# Side-chain substitutions in an antibody Fv against a DUF6894 protein

The target is a DUF6894 domain-containing protein from Mesorhizobium, with the sequence: MALYYFDIDENGDLYPDDQGTNCEDFPQVKREAISALVDMIKESLPDGDHHRLSIKVRNDSGTIVLQVALNFDVEAEHRSARTSPDSHV

The starting binder is an antibody Fv with heavy and light variable domains: VH: QVQLVQSGAEVKKPGASVKVSCKGSGYTSNWRFVHWVRQAPGQRLEWIGEIKLRRGGAKYNQKFKGRVTLTVDISASTAYMELSSLRSEDTAVYYCARSIFNIIKSGVLIIWGQGTLVTVSS VL: DVVMTQSPLSLPVTPGEPASISCRSSQSLVSSFGKNKLNWYLQKPGQSPQLLIYGASNRDSGVPDRFSGSGSGTDFTLKISRVEAEDVGVYYCMQYFESPLTFGQGTKVEIK

A model of the two together, with the target as the first chain:
């Protein structure tokens, strides 16, 4: 068990973690960070063509030990395209 | 200490509007949403909507869409809920509450204001 | 909307005895990462609600350890191991799995 701090950045808006979360090991730290990104996107869907959500994880010494990010980008075809685009992004 | 202080009780006639304020104090840098919840006498708590503290953007319970407007004045650390076309059924205590943006408690209503009684009487 | 159903709606208790409150949701509240989006609140007489339990089973800071939450999916339970006089009030479960956020009817706990 060690205490980790998960600082969140949403589109340049910083949300420092002043409470911390106890995790058993580093795989748990990674799972918690990824889970939080997914929940936060579901909670507040992107409202524009670009949405950036990232988490920087600090240990109790203040050292950054992990950074995860989720970027959502919409790129529209501004010219007529008659071929089959393969995916929505 | 983080506190949410709401404006005082209001008495309104049917058809009027009411605007309730919710002022935050203390540490609020990691707060993401202000939520509004009401409780009619003897009834369950009912979620009205939420608004982001930064960048704005509100989401409403569809039951209230068209009659409620949520706003935020970030420089004053104050959120507002305005309810129009009041009916007697809107008589309730109106609460604001804040959720923090933390990986554990995101979406959790943690700190609640003291409540504002709005009475709509004919 | 997710319907939250509590039972019992009224729970008279003798001080020092246990109490148990059930909350059932109309759909699963568990996320793809196994987290239950369910909170418990206490509204003491004349007060605003206060958070007791978040994520189905986690006590908020400062909440006495006589309070515990359990359950997963659609069935959740709040237990008070030994009811004290300050525990009287109305207990609500709330889901935050999807909007609109919805509450149970409340369970009024009172000393008999």
């Amino acid at each position: 068990m060690a205490l980790y701090y998960f600082d969140i950045d949403e589109n340049g808006d910083l949300y420092p973690d002043d409470q911390g979360t106890n995790c058993e090991d580093f795989p748990q730290v990674k799972r918690e960070a990824i889970s939080a990104l997914v929940d936060m996107i579901k909670e507040s869907l992107p409202d524009g063509d670009h949405h950036r959500l990232s988490i920087k994880v600090r240990n109790d010494s203040g050292t950054i030990v992990l950074q995860v990010a989720l970027n959502f980008d919409v790129e529209a075809e501004h010219r007529s395209a008659r071929t089959s685009p393969d995916s929505h992004v | 200490q983080v506190q949410l202080v709401q404006s005082g009780a209001e008495v309104k006639k049917p058809g009027a509007s009411v605007k309730v304020s919710c002022k935050g104090s203390g540490y609020t840098s990691n707060w993401r949403f202000v939520h509004w919840v009401r409780q009619a006498p003897g009834q369950r708590l009912e979620w009205i909507g939420e608004i982001k503290l930064r960048r704005g953007g509100a989401k409403y319970n569809q039951k209230f869409k068209g009659r409620v407007t949520l706003t935020v004045d970030i420089s004053a650390s104050t959120a507002y809920m305005e309810l129009s076309s009041l009916r007697s059924e809107d008589t309730a205590v109106y609460y604001c509450a804040r959720s923090i943006f933390n990986i554990i408690k995101s979406g959790v209503l943690i700190i609640w204001g003291q409540g504002t009684l709005v009475t709509v009487s004919s | 909307d997710v319907v939250m159903t509590q039972s019992p709606l009224s729970l008279p208790v003798t001080p020092g005895e246990p109490a148990s409150i059930s909350c059932r949701s109309s759909q699963s509240l568990v996320s793809s990462f196994g987290k239950n989006k369910l909170n418990w609140y206490l509204q003491k007489p004349g007060q605003s609600p206060q958070l007791l339990i978040y994520g189905a089973s986690n006590r908020d800071s400062g909440v006495p350890d006589r309070f515990s939450g359990s359950g997963s999916g659609t069935d959740f339970t709040l237990k008070i191991s030994r009811v004290e006089a300050e525990d009287v009030g109305v207990y609500y479960c709330m889901q935050y799995f999807e909007s609109p956020l919805t509450f149970g009817q409340g369970t009024k706990v009172e000393i008999k």

The site has a helical part, including target Glu32, Ala36, Asp39, Met40 and Glu43, and a strand part, including Phe6, Ile8, Glu10, Asp13 and Tyr15. It thus mixes nonpolar and acidic side chains. In the starting design, the CDR-H3 loop lies against the nonpolar residues, while arginines and lysines from CDR-H1, CDR-H2 and CDR-L1 pair with the acids.

All structures and binding outcomes here are computed predictions, not measurements. Binder residues are labelled heavy or light and numbered sequentially along each chain. Each trial is compared with the parent sequence, meaning the best design up to that point.

## Trial 1: light Phe97 to Leu

Predicted binding for the light Phe97 to Leu variant is on a par with the parent sequence, which is retained. This CDR-L3 phenylalanine only grazes target Lys42, and leucine makes no lasting contact, so the ring appears to contribute little.

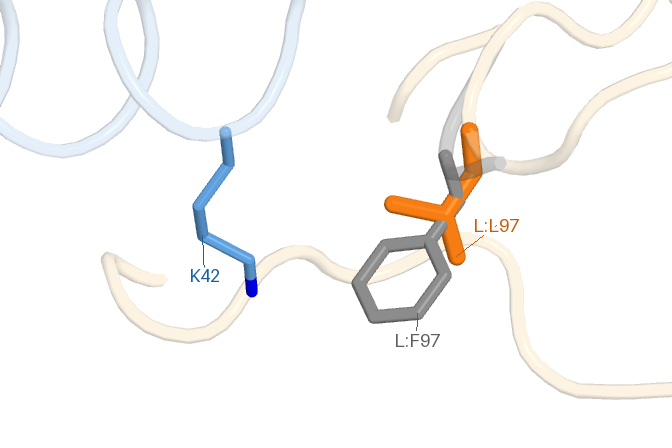
Light Phe97 to Leu beside target Lys42, with the old side chain in gray, the new one in orange and the target in blue. Each close-up shows one of several predicted models, with close polar atoms joined by dashes; the text goes by what most predictions agree on, which may be fewer bonds.

## Trial 2: heavy Ile104 to Ser

The modelled effect of heavy Ile104 to Ser is neutral for binding, and the substitution is not kept. In CDR-H3, isoleucine rests on target Thr21, whereas the small, polar serine merely brushes target Gln19. Heavy Asn30 also leaves target Tyr15. Neither lost contact seems essential.

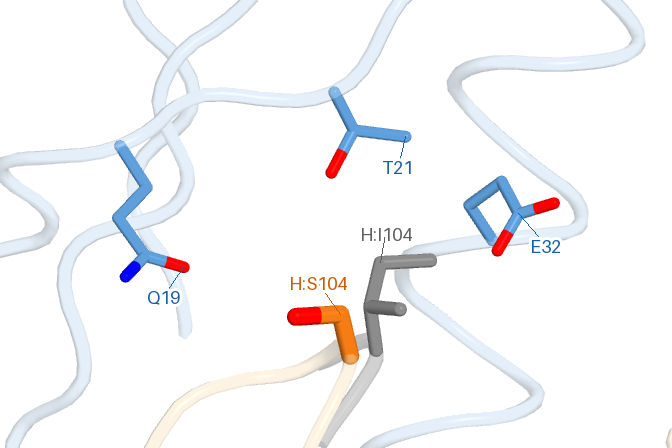
Heavy Ile104 to Ser, with target Gln19, Thr21 and Glu32.

## Trial 3: heavy Ile103 to Val and heavy Ile110 to Asp

Against the parent sequence, heavy Ile103 to Val with heavy Ile110 to Asp wins on predicted binding by a wide margin. Both CDR-H3 substitutions are carried forward.

Valine is one carbon smaller than isoleucine, yet it keeps the packing against target Phe6 and Ala36 and adds target Glu32. Heavy position 110 has no persistent contact with the target as either residue. Elsewhere, heavy Ser106 settles against target Met40, and heavy Asn30 loses target Tyr15. The smaller side chain may let the loop seat more closely, but this trial cannot divide the credit between the two substitutions.

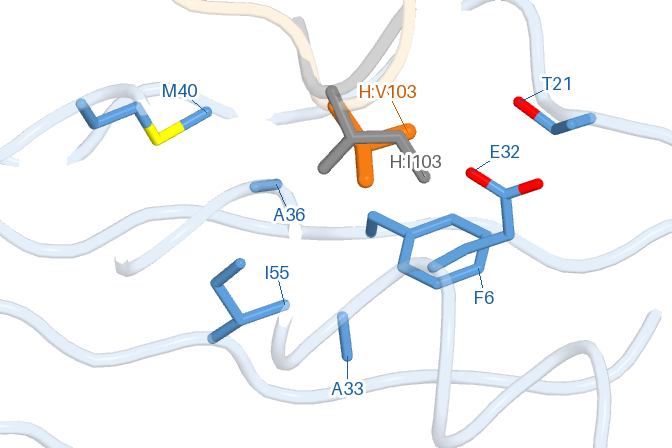
Heavy Ile103 to Val, with target residues including Phe6, Glu32, Ala36 and Met40.

## Trial 4: heavy Arg32 to His

If heavy Arg32 is changed to His, binding is expected to be poorer, so arginine stays. From CDR-H1 it forms salt bridges with target Glu10 and Glu43 and a hydrogen bond to the target Met40 backbone. Histidine hydrogen-bonds to target Glu10 and lies against Tyr15, but makes no salt bridge. The contacts of heavy Lys52 with target Ser44 and heavy Ser106 with target Met40 also disappear. A shorter, mostly uncharged side chain probably cannot link the acids as arginine does.

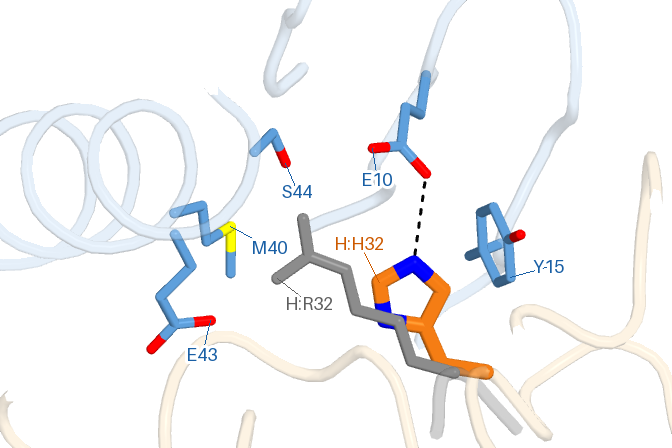
Heavy Arg32 to His, with target Glu10, Tyr15, Met40, Glu43 and Ser44.

## Trial 5: heavy Ser106 to Ile

Introduced into the parent sequence, heavy Ser106 to Ile produces a gain in predicted binding and is carried forward. The CDR-H3 serine touches target Met40 and hydrogen-bonds to target Glu43. Isoleucine gives up that bond but spreads across target Ala36, Asp39 and Met40. Covering this helical surface with a larger nonpolar group plausibly outweighs a hydrogen bond for which water can compete.

The surroundings adjust as well. Heavy Val103 reaches target Ile8, heavy Phe33 meets target Glu43, and heavy Glu50 comes close to that same acid. Packing is lost between heavy Arg54 and target Asp13 and between heavy Phe101 and target Glu10.

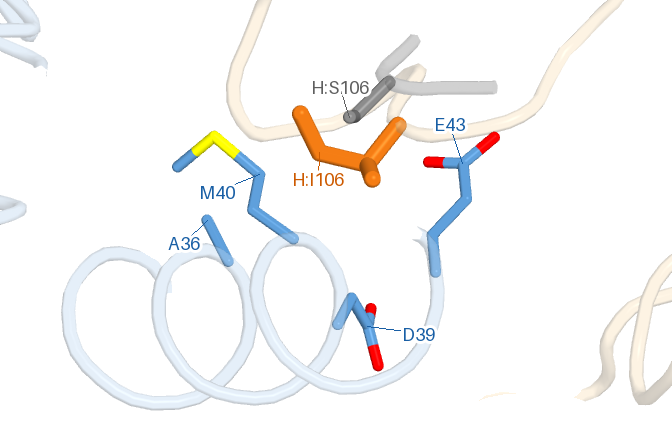
Heavy Ser106 to Ile, with target Ala36, Asp39, Met40 and Glu43.

## Trial 6: heavy Arg32 to Lys

In the modelled complex, heavy Arg32 to Lys reduces affinity and is set aside. Arginine here engages target Met40 and forms a salt bridge with target Glu43. Lysine instead pairs with target Glu10 and leans on Tyr15, while heavy Lys52 loses its own bridge to target Glu10. Positive charge alone appears insufficient. Both lysine and histidine let go of the helix, suggesting that arginine's reach and broad guanidinium group matter.

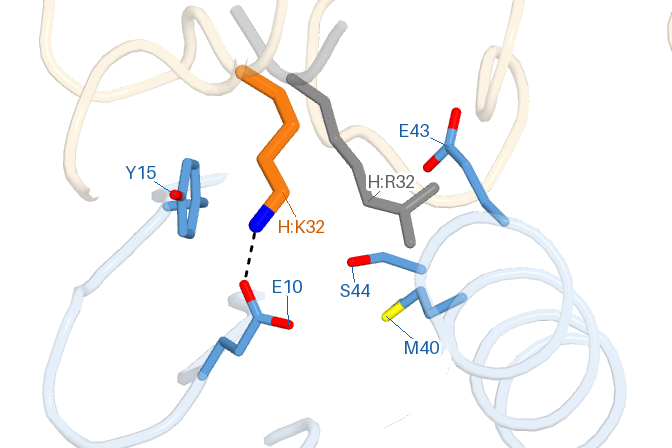
Heavy Arg32 to Lys, with target Glu10, Tyr15, Met40, Glu43 and Ser44.

## Trial 7: heavy Ile104 to Ser

Heavy Ile104 to Ser is examined in the updated parent sequence, and the result is parity in predicted binding. Packing against target Thr21 dwindles to a glancing touch. Isoleucine is retained, although its contact now looks dispensable in two different backgrounds.

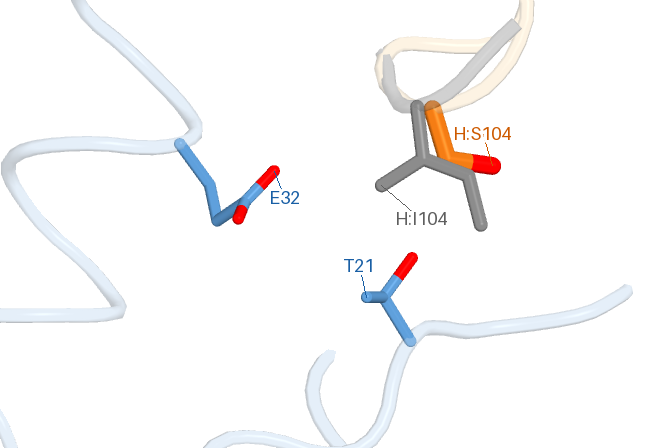
Heavy Ile104 to Ser, with target Thr21 and Glu32.

## Trial 8: heavy Val103 to Leu

The computed effect of heavy Val103 to Leu is strongly unfavorable for binding, and valine stays. Valine sits against target Phe6, Ile8 and Ala36, where strand meets helix. Leucine exchanges target Ile8 for Thr21 and Glu32, and heavy Ile104 loses its contact with target Thr21. New polar contacts from heavy Arg32 and Arg54 do not compensate. Leucine is longer and branches farther from the backbone, so it probably fits this space poorly despite being nonpolar.

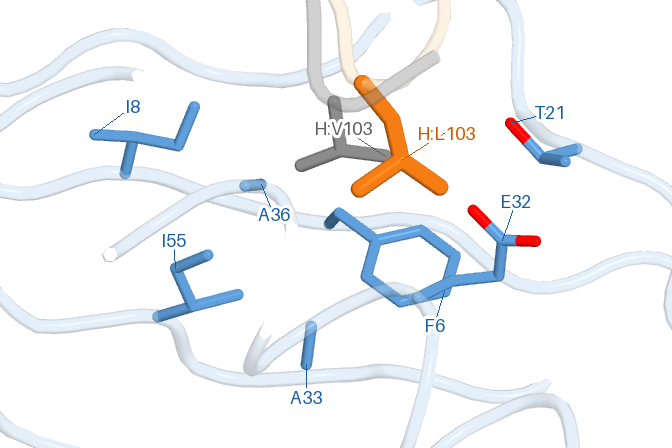
Heavy Val103 to Leu, with target residues including Phe6, Ile8, Thr21, Glu32 and Ala36.

## Trial 9: heavy Val103 to Ile

Against the parent sequence, heavy Val103 to Ile is predicted to lose on binding and is not kept. Isoleucine holds target Phe6 and Ala36 but misses Ile8, and heavy Ile104 again parts from target Thr21. Since both residues branch at the beta carbon, the extra bulk is the likely cause. This reversal supports a contribution from valine in trial 3, though it leaves the role of heavy Asp110 unsettled.

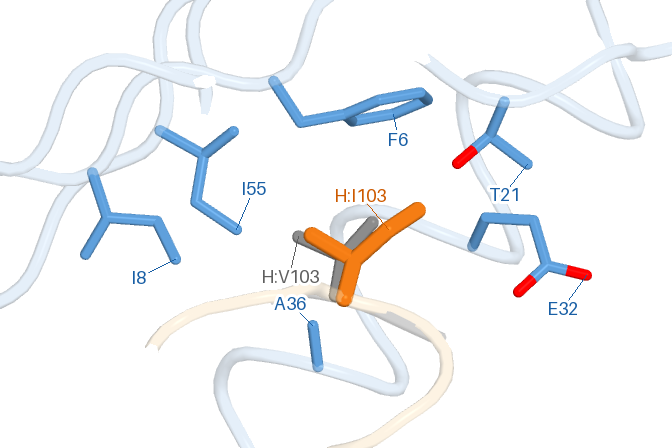
Heavy Val103 to Ile, with target residues including Phe6, Ile8, Thr21 and Ala36.

## Trial 10: heavy Arg55 to Lys

If heavy Arg55 is changed to Lys, binding is expected to be comparable, and the parent sequence stands. The CDR-H2 arginine hydrogen-bonds to the target Asn11 backbone and forms a salt bridge with target Asp13. Lysine only skims both residues. These polar bonds may yield little net benefit once the cost of displacing water is paid.

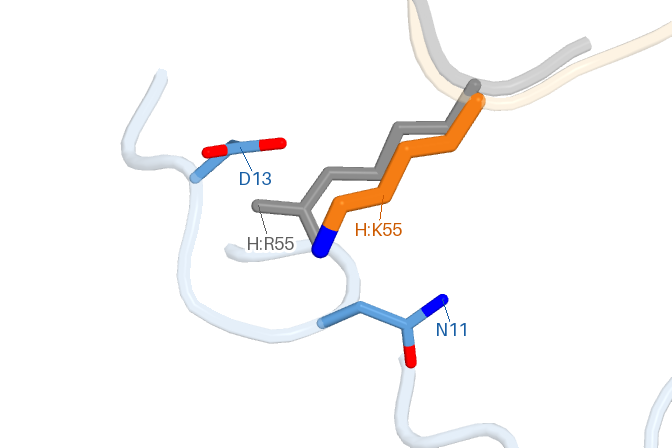
Heavy Arg55 to Lys, with target Asn11 and Asp13.

## Trial 11: heavy Glu50 to Lys

Introduced into the parent sequence, heavy Glu50 to Lys produces no net change in predicted binding and is not adopted. This CDR-H2 glutamate lies near the like charge of target Glu43, whereas lysine donates a hydrogen bond to that residue's backbone. Heavy Arg32 gains a bridge to target Glu10, and heavy Lys59 engages target Ser44, but heavy Val103 slips off target Ile8. Gains and losses may cancel, although the contacts alone do not establish this.

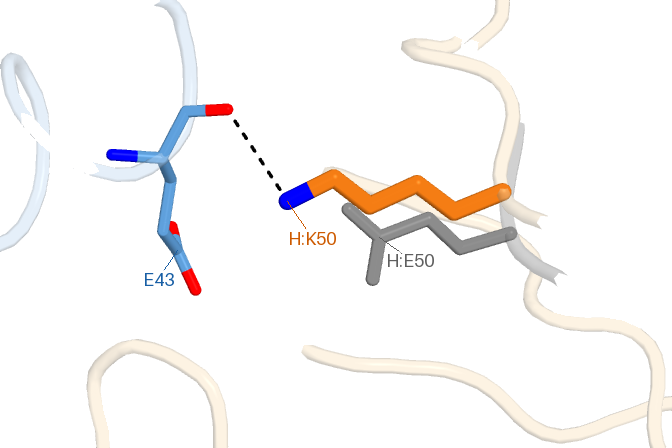
Heavy Glu50 to Lys, with target Glu43.

## Trial 12: heavy Arg54 to Lys

In the modelled complex, heavy Arg54 to Lys is an affinity-neutral substitution, so arginine remains. It lies against target Tyr15 and hydrogen-bonds to it, while lysine makes only marginal contact with target Asp13 and Tyr15. Like its CDR-H2 neighbor, this position seems not to require a guanidinium group.

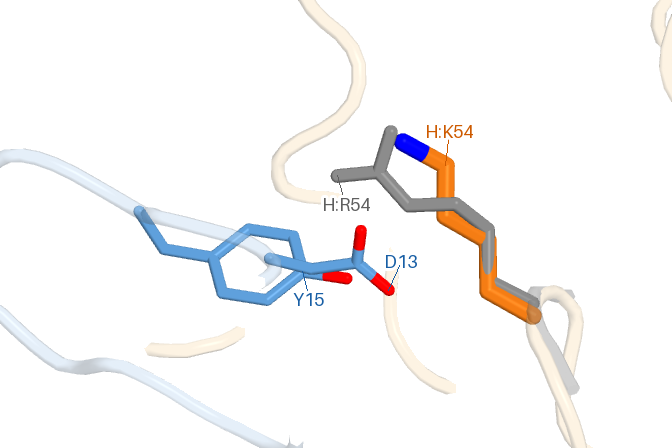
Heavy Arg54 to Lys, with target Asp13 and Tyr15.

## Trial 13: heavy Arg55 to Leu

Predicted binding for the heavy Arg55 to Leu variant is about level with the parent sequence, which is unchanged. Leucine forfeits the hydrogen bond to target Asn11 and the salt bridge to target Asp13, scarcely reaching either. This extends the lysine result, because even the positive charge appears optional here.

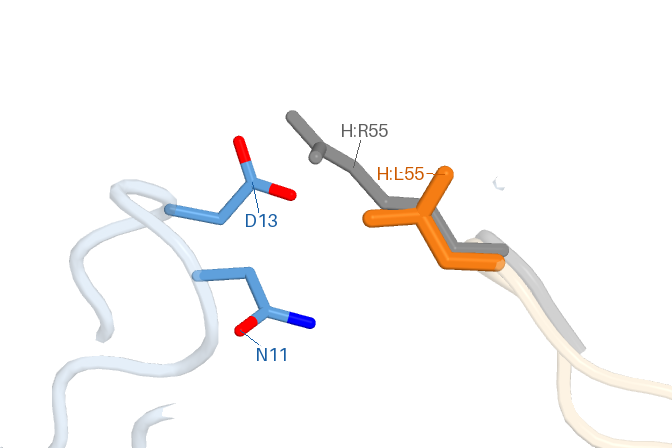
Heavy Arg55 to Leu, with target Asn11 and Asp13.

## Trial 14: heavy Gly107 to Ala

The computed effect of heavy Gly107 to Ala is highly unfavorable for binding, and glycine is kept. Both residues make only faint contact with target Glu43, and heavy Arg54 even gains contacts with target Asp13 and Leu14, so the contacts do not explain the loss. One possibility is that CDR-H3 needs a backbone conformation or tight spacing that a methyl group disturbs.

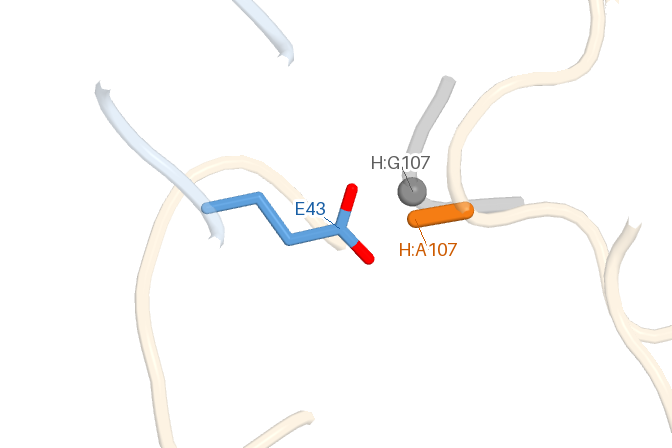
Heavy Gly107 to Ala, with target Glu43.

## Trial 15: heavy Arg32 to Glu and light Phe97 to Lys

Against the parent sequence, heavy Arg32 to Glu with light Phe97 to Lys loses heavily on predicted binding. Neither is carried forward.

Heavy position 32 gives up target Met40 and replaces its salt bridge to target Glu43 with a close approach of like charges. Light position 97 keeps a backbone hydrogen bond to target Lys42, and light Glu98 gains a salt bridge to that lysine. Heavy Val103 loses target Ile8. Charge reversal at heavy position 32 is a plausible cause, given the histidine and lysine results there, but neither substitution is tested alone.

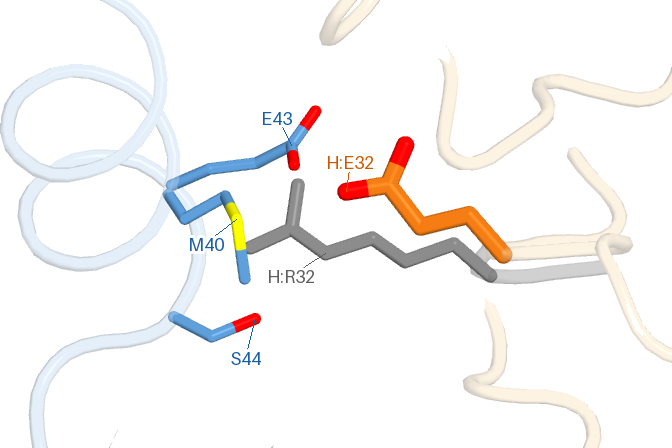
Heavy Arg32 to Glu, with target Met40, Glu43 and Ser44.

## Trial 16: heavy Val103 to Trp

If heavy Val103 is changed to Trp, binding is expected to be far poorer, so valine is retained. Like leucine, tryptophan keeps target Phe6 and Ala36 but trades Ile8 for Thr21 and Glu32. Heavy Arg32 comes away from target Met40, although it gains a bridge to target Glu10, as heavy Arg54 does to target Asp13. The bulky indole may prop the loop out of its preferred position.

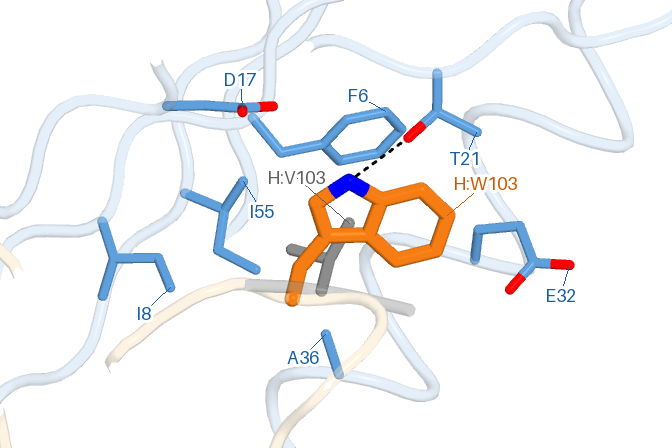
Heavy Val103 to Trp, with target residues including Phe6, Ile8, Thr21, Glu32 and Ala36.

## Trial 17: heavy Val103 to Tyr

Introduced into the parent sequence, heavy Val103 to Tyr produces a large loss in predicted binding and is set aside. Tyrosine meets the same target residues as tryptophan and adds a hydrogen bond to target Thr21. Again the contact with target Ile8 is lost, and heavy Arg32 leaves target Met40. An added hydrogen bond apparently cannot rescue a side chain too large for its place.

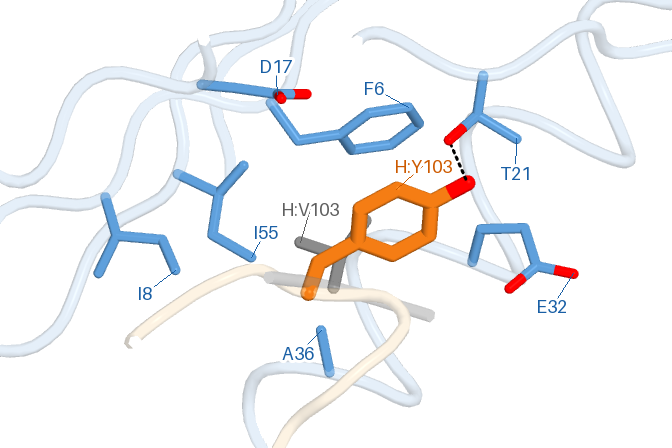
Heavy Val103 to Tyr, with target residues including Phe6, Ile8, Thr21, Glu32 and Ala36.

## Trial 18: heavy Phe101 to Ala

In the modelled complex, heavy Phe101 to Ala enhances affinity and is carried forward. The CDR-H3 phenylalanine contacts target Ile8, Tyr15 and Met40, of which alanine keeps only Tyr15.

That lost packing does not explain a gain, but the surroundings offer a clue. Heavy Arg32 acquires a salt bridge to target Glu10 and packing against Tyr15, while giving up its hydrogen bond to target Met40. Heavy Arg54 settles on target Asp13. Target Glu43 loses contact with heavy Phe33 but is also relieved of the nearby like charge of heavy Glu50. Removing the ring may give heavy Arg32 room to span strand and helix.

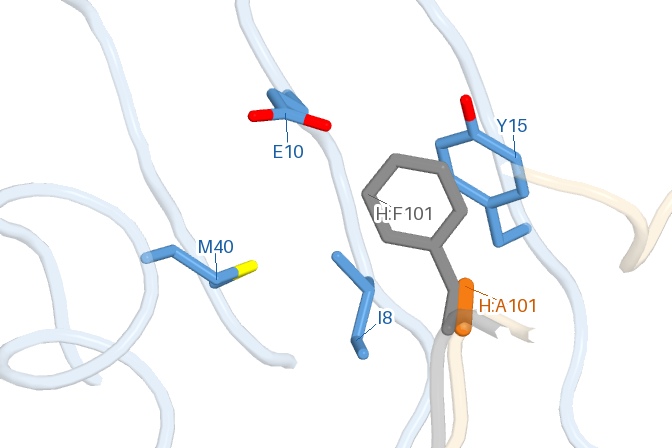
Heavy Phe101 to Ala, with target Ile8, Glu10, Tyr15 and Met40.

## The resulting design

The best design carries heavy Phe101 to Ala, Ile103 to Val, Ser106 to Ile and Ile110 to Asp, all in CDR-H3. It is predicted to bind far better than the start, and its interface is modelled with confidence.

Its sequence is: VH: QVQLVQSGAEVKKPGASVKVSCKGSGYTSNWRFVHWVRQAPGQRLEWIGEIKLRRGGAKYNQKFKGRVTLTVDISASTAYMELSSLRSEDTAVYYCARSIANVIKIGVLDIWGQGTLVTVSS VL: DVVMTQSPLSLPVTPGEPASISCRSSQSLVSSFGKNKLNWYLQKPGQSPQLLIYGASNRDSGVPDRFSGSGSGTDFTLKISRVEAEDVGVYYCMQYFESPLTFGQGTKVEIK

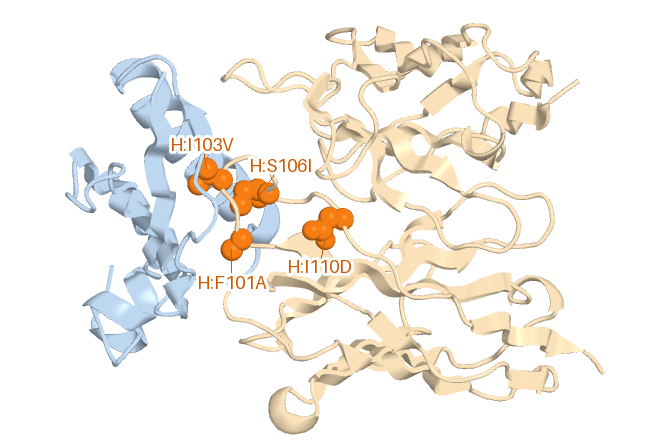
The final complex, with the target in pale blue, the binder in pale orange and side chains that differ from the start as orange spheres.

## What this target wants from a binder

The predictions favor nonpolar CDR-H3 side chains sized to their places. Heavy position 103 does best with a compact valine against target Phe6, Ile8 and Ala36. Heavy position 106 prefers isoleucine to serine along the helix, heavy position 101 prefers alanine to phenylalanine, and heavy position 107 prefers glycine to alanine.

Among the charged residues tested, the predictions depend most clearly on heavy Arg32, which links target Glu10 and Glu43. Heavy positions 50, 54, 55 and 104 and light position 97 tolerate the single substitutions tried. The final model also pairs heavy Lys52, light Lys35 and light Lys37 with target Glu10, Glu32 and Asp39, respectively, and lays light Phe33 on the helix, but these positions are untested.

The predictions argue against enlarging heavy Val103, adding a side chain at heavy Gly107, or replacing heavy Arg32, even with lysine. On this surface they favor a close fit over added bulk, together with an arginine placed to reach the acids of both strand and helix.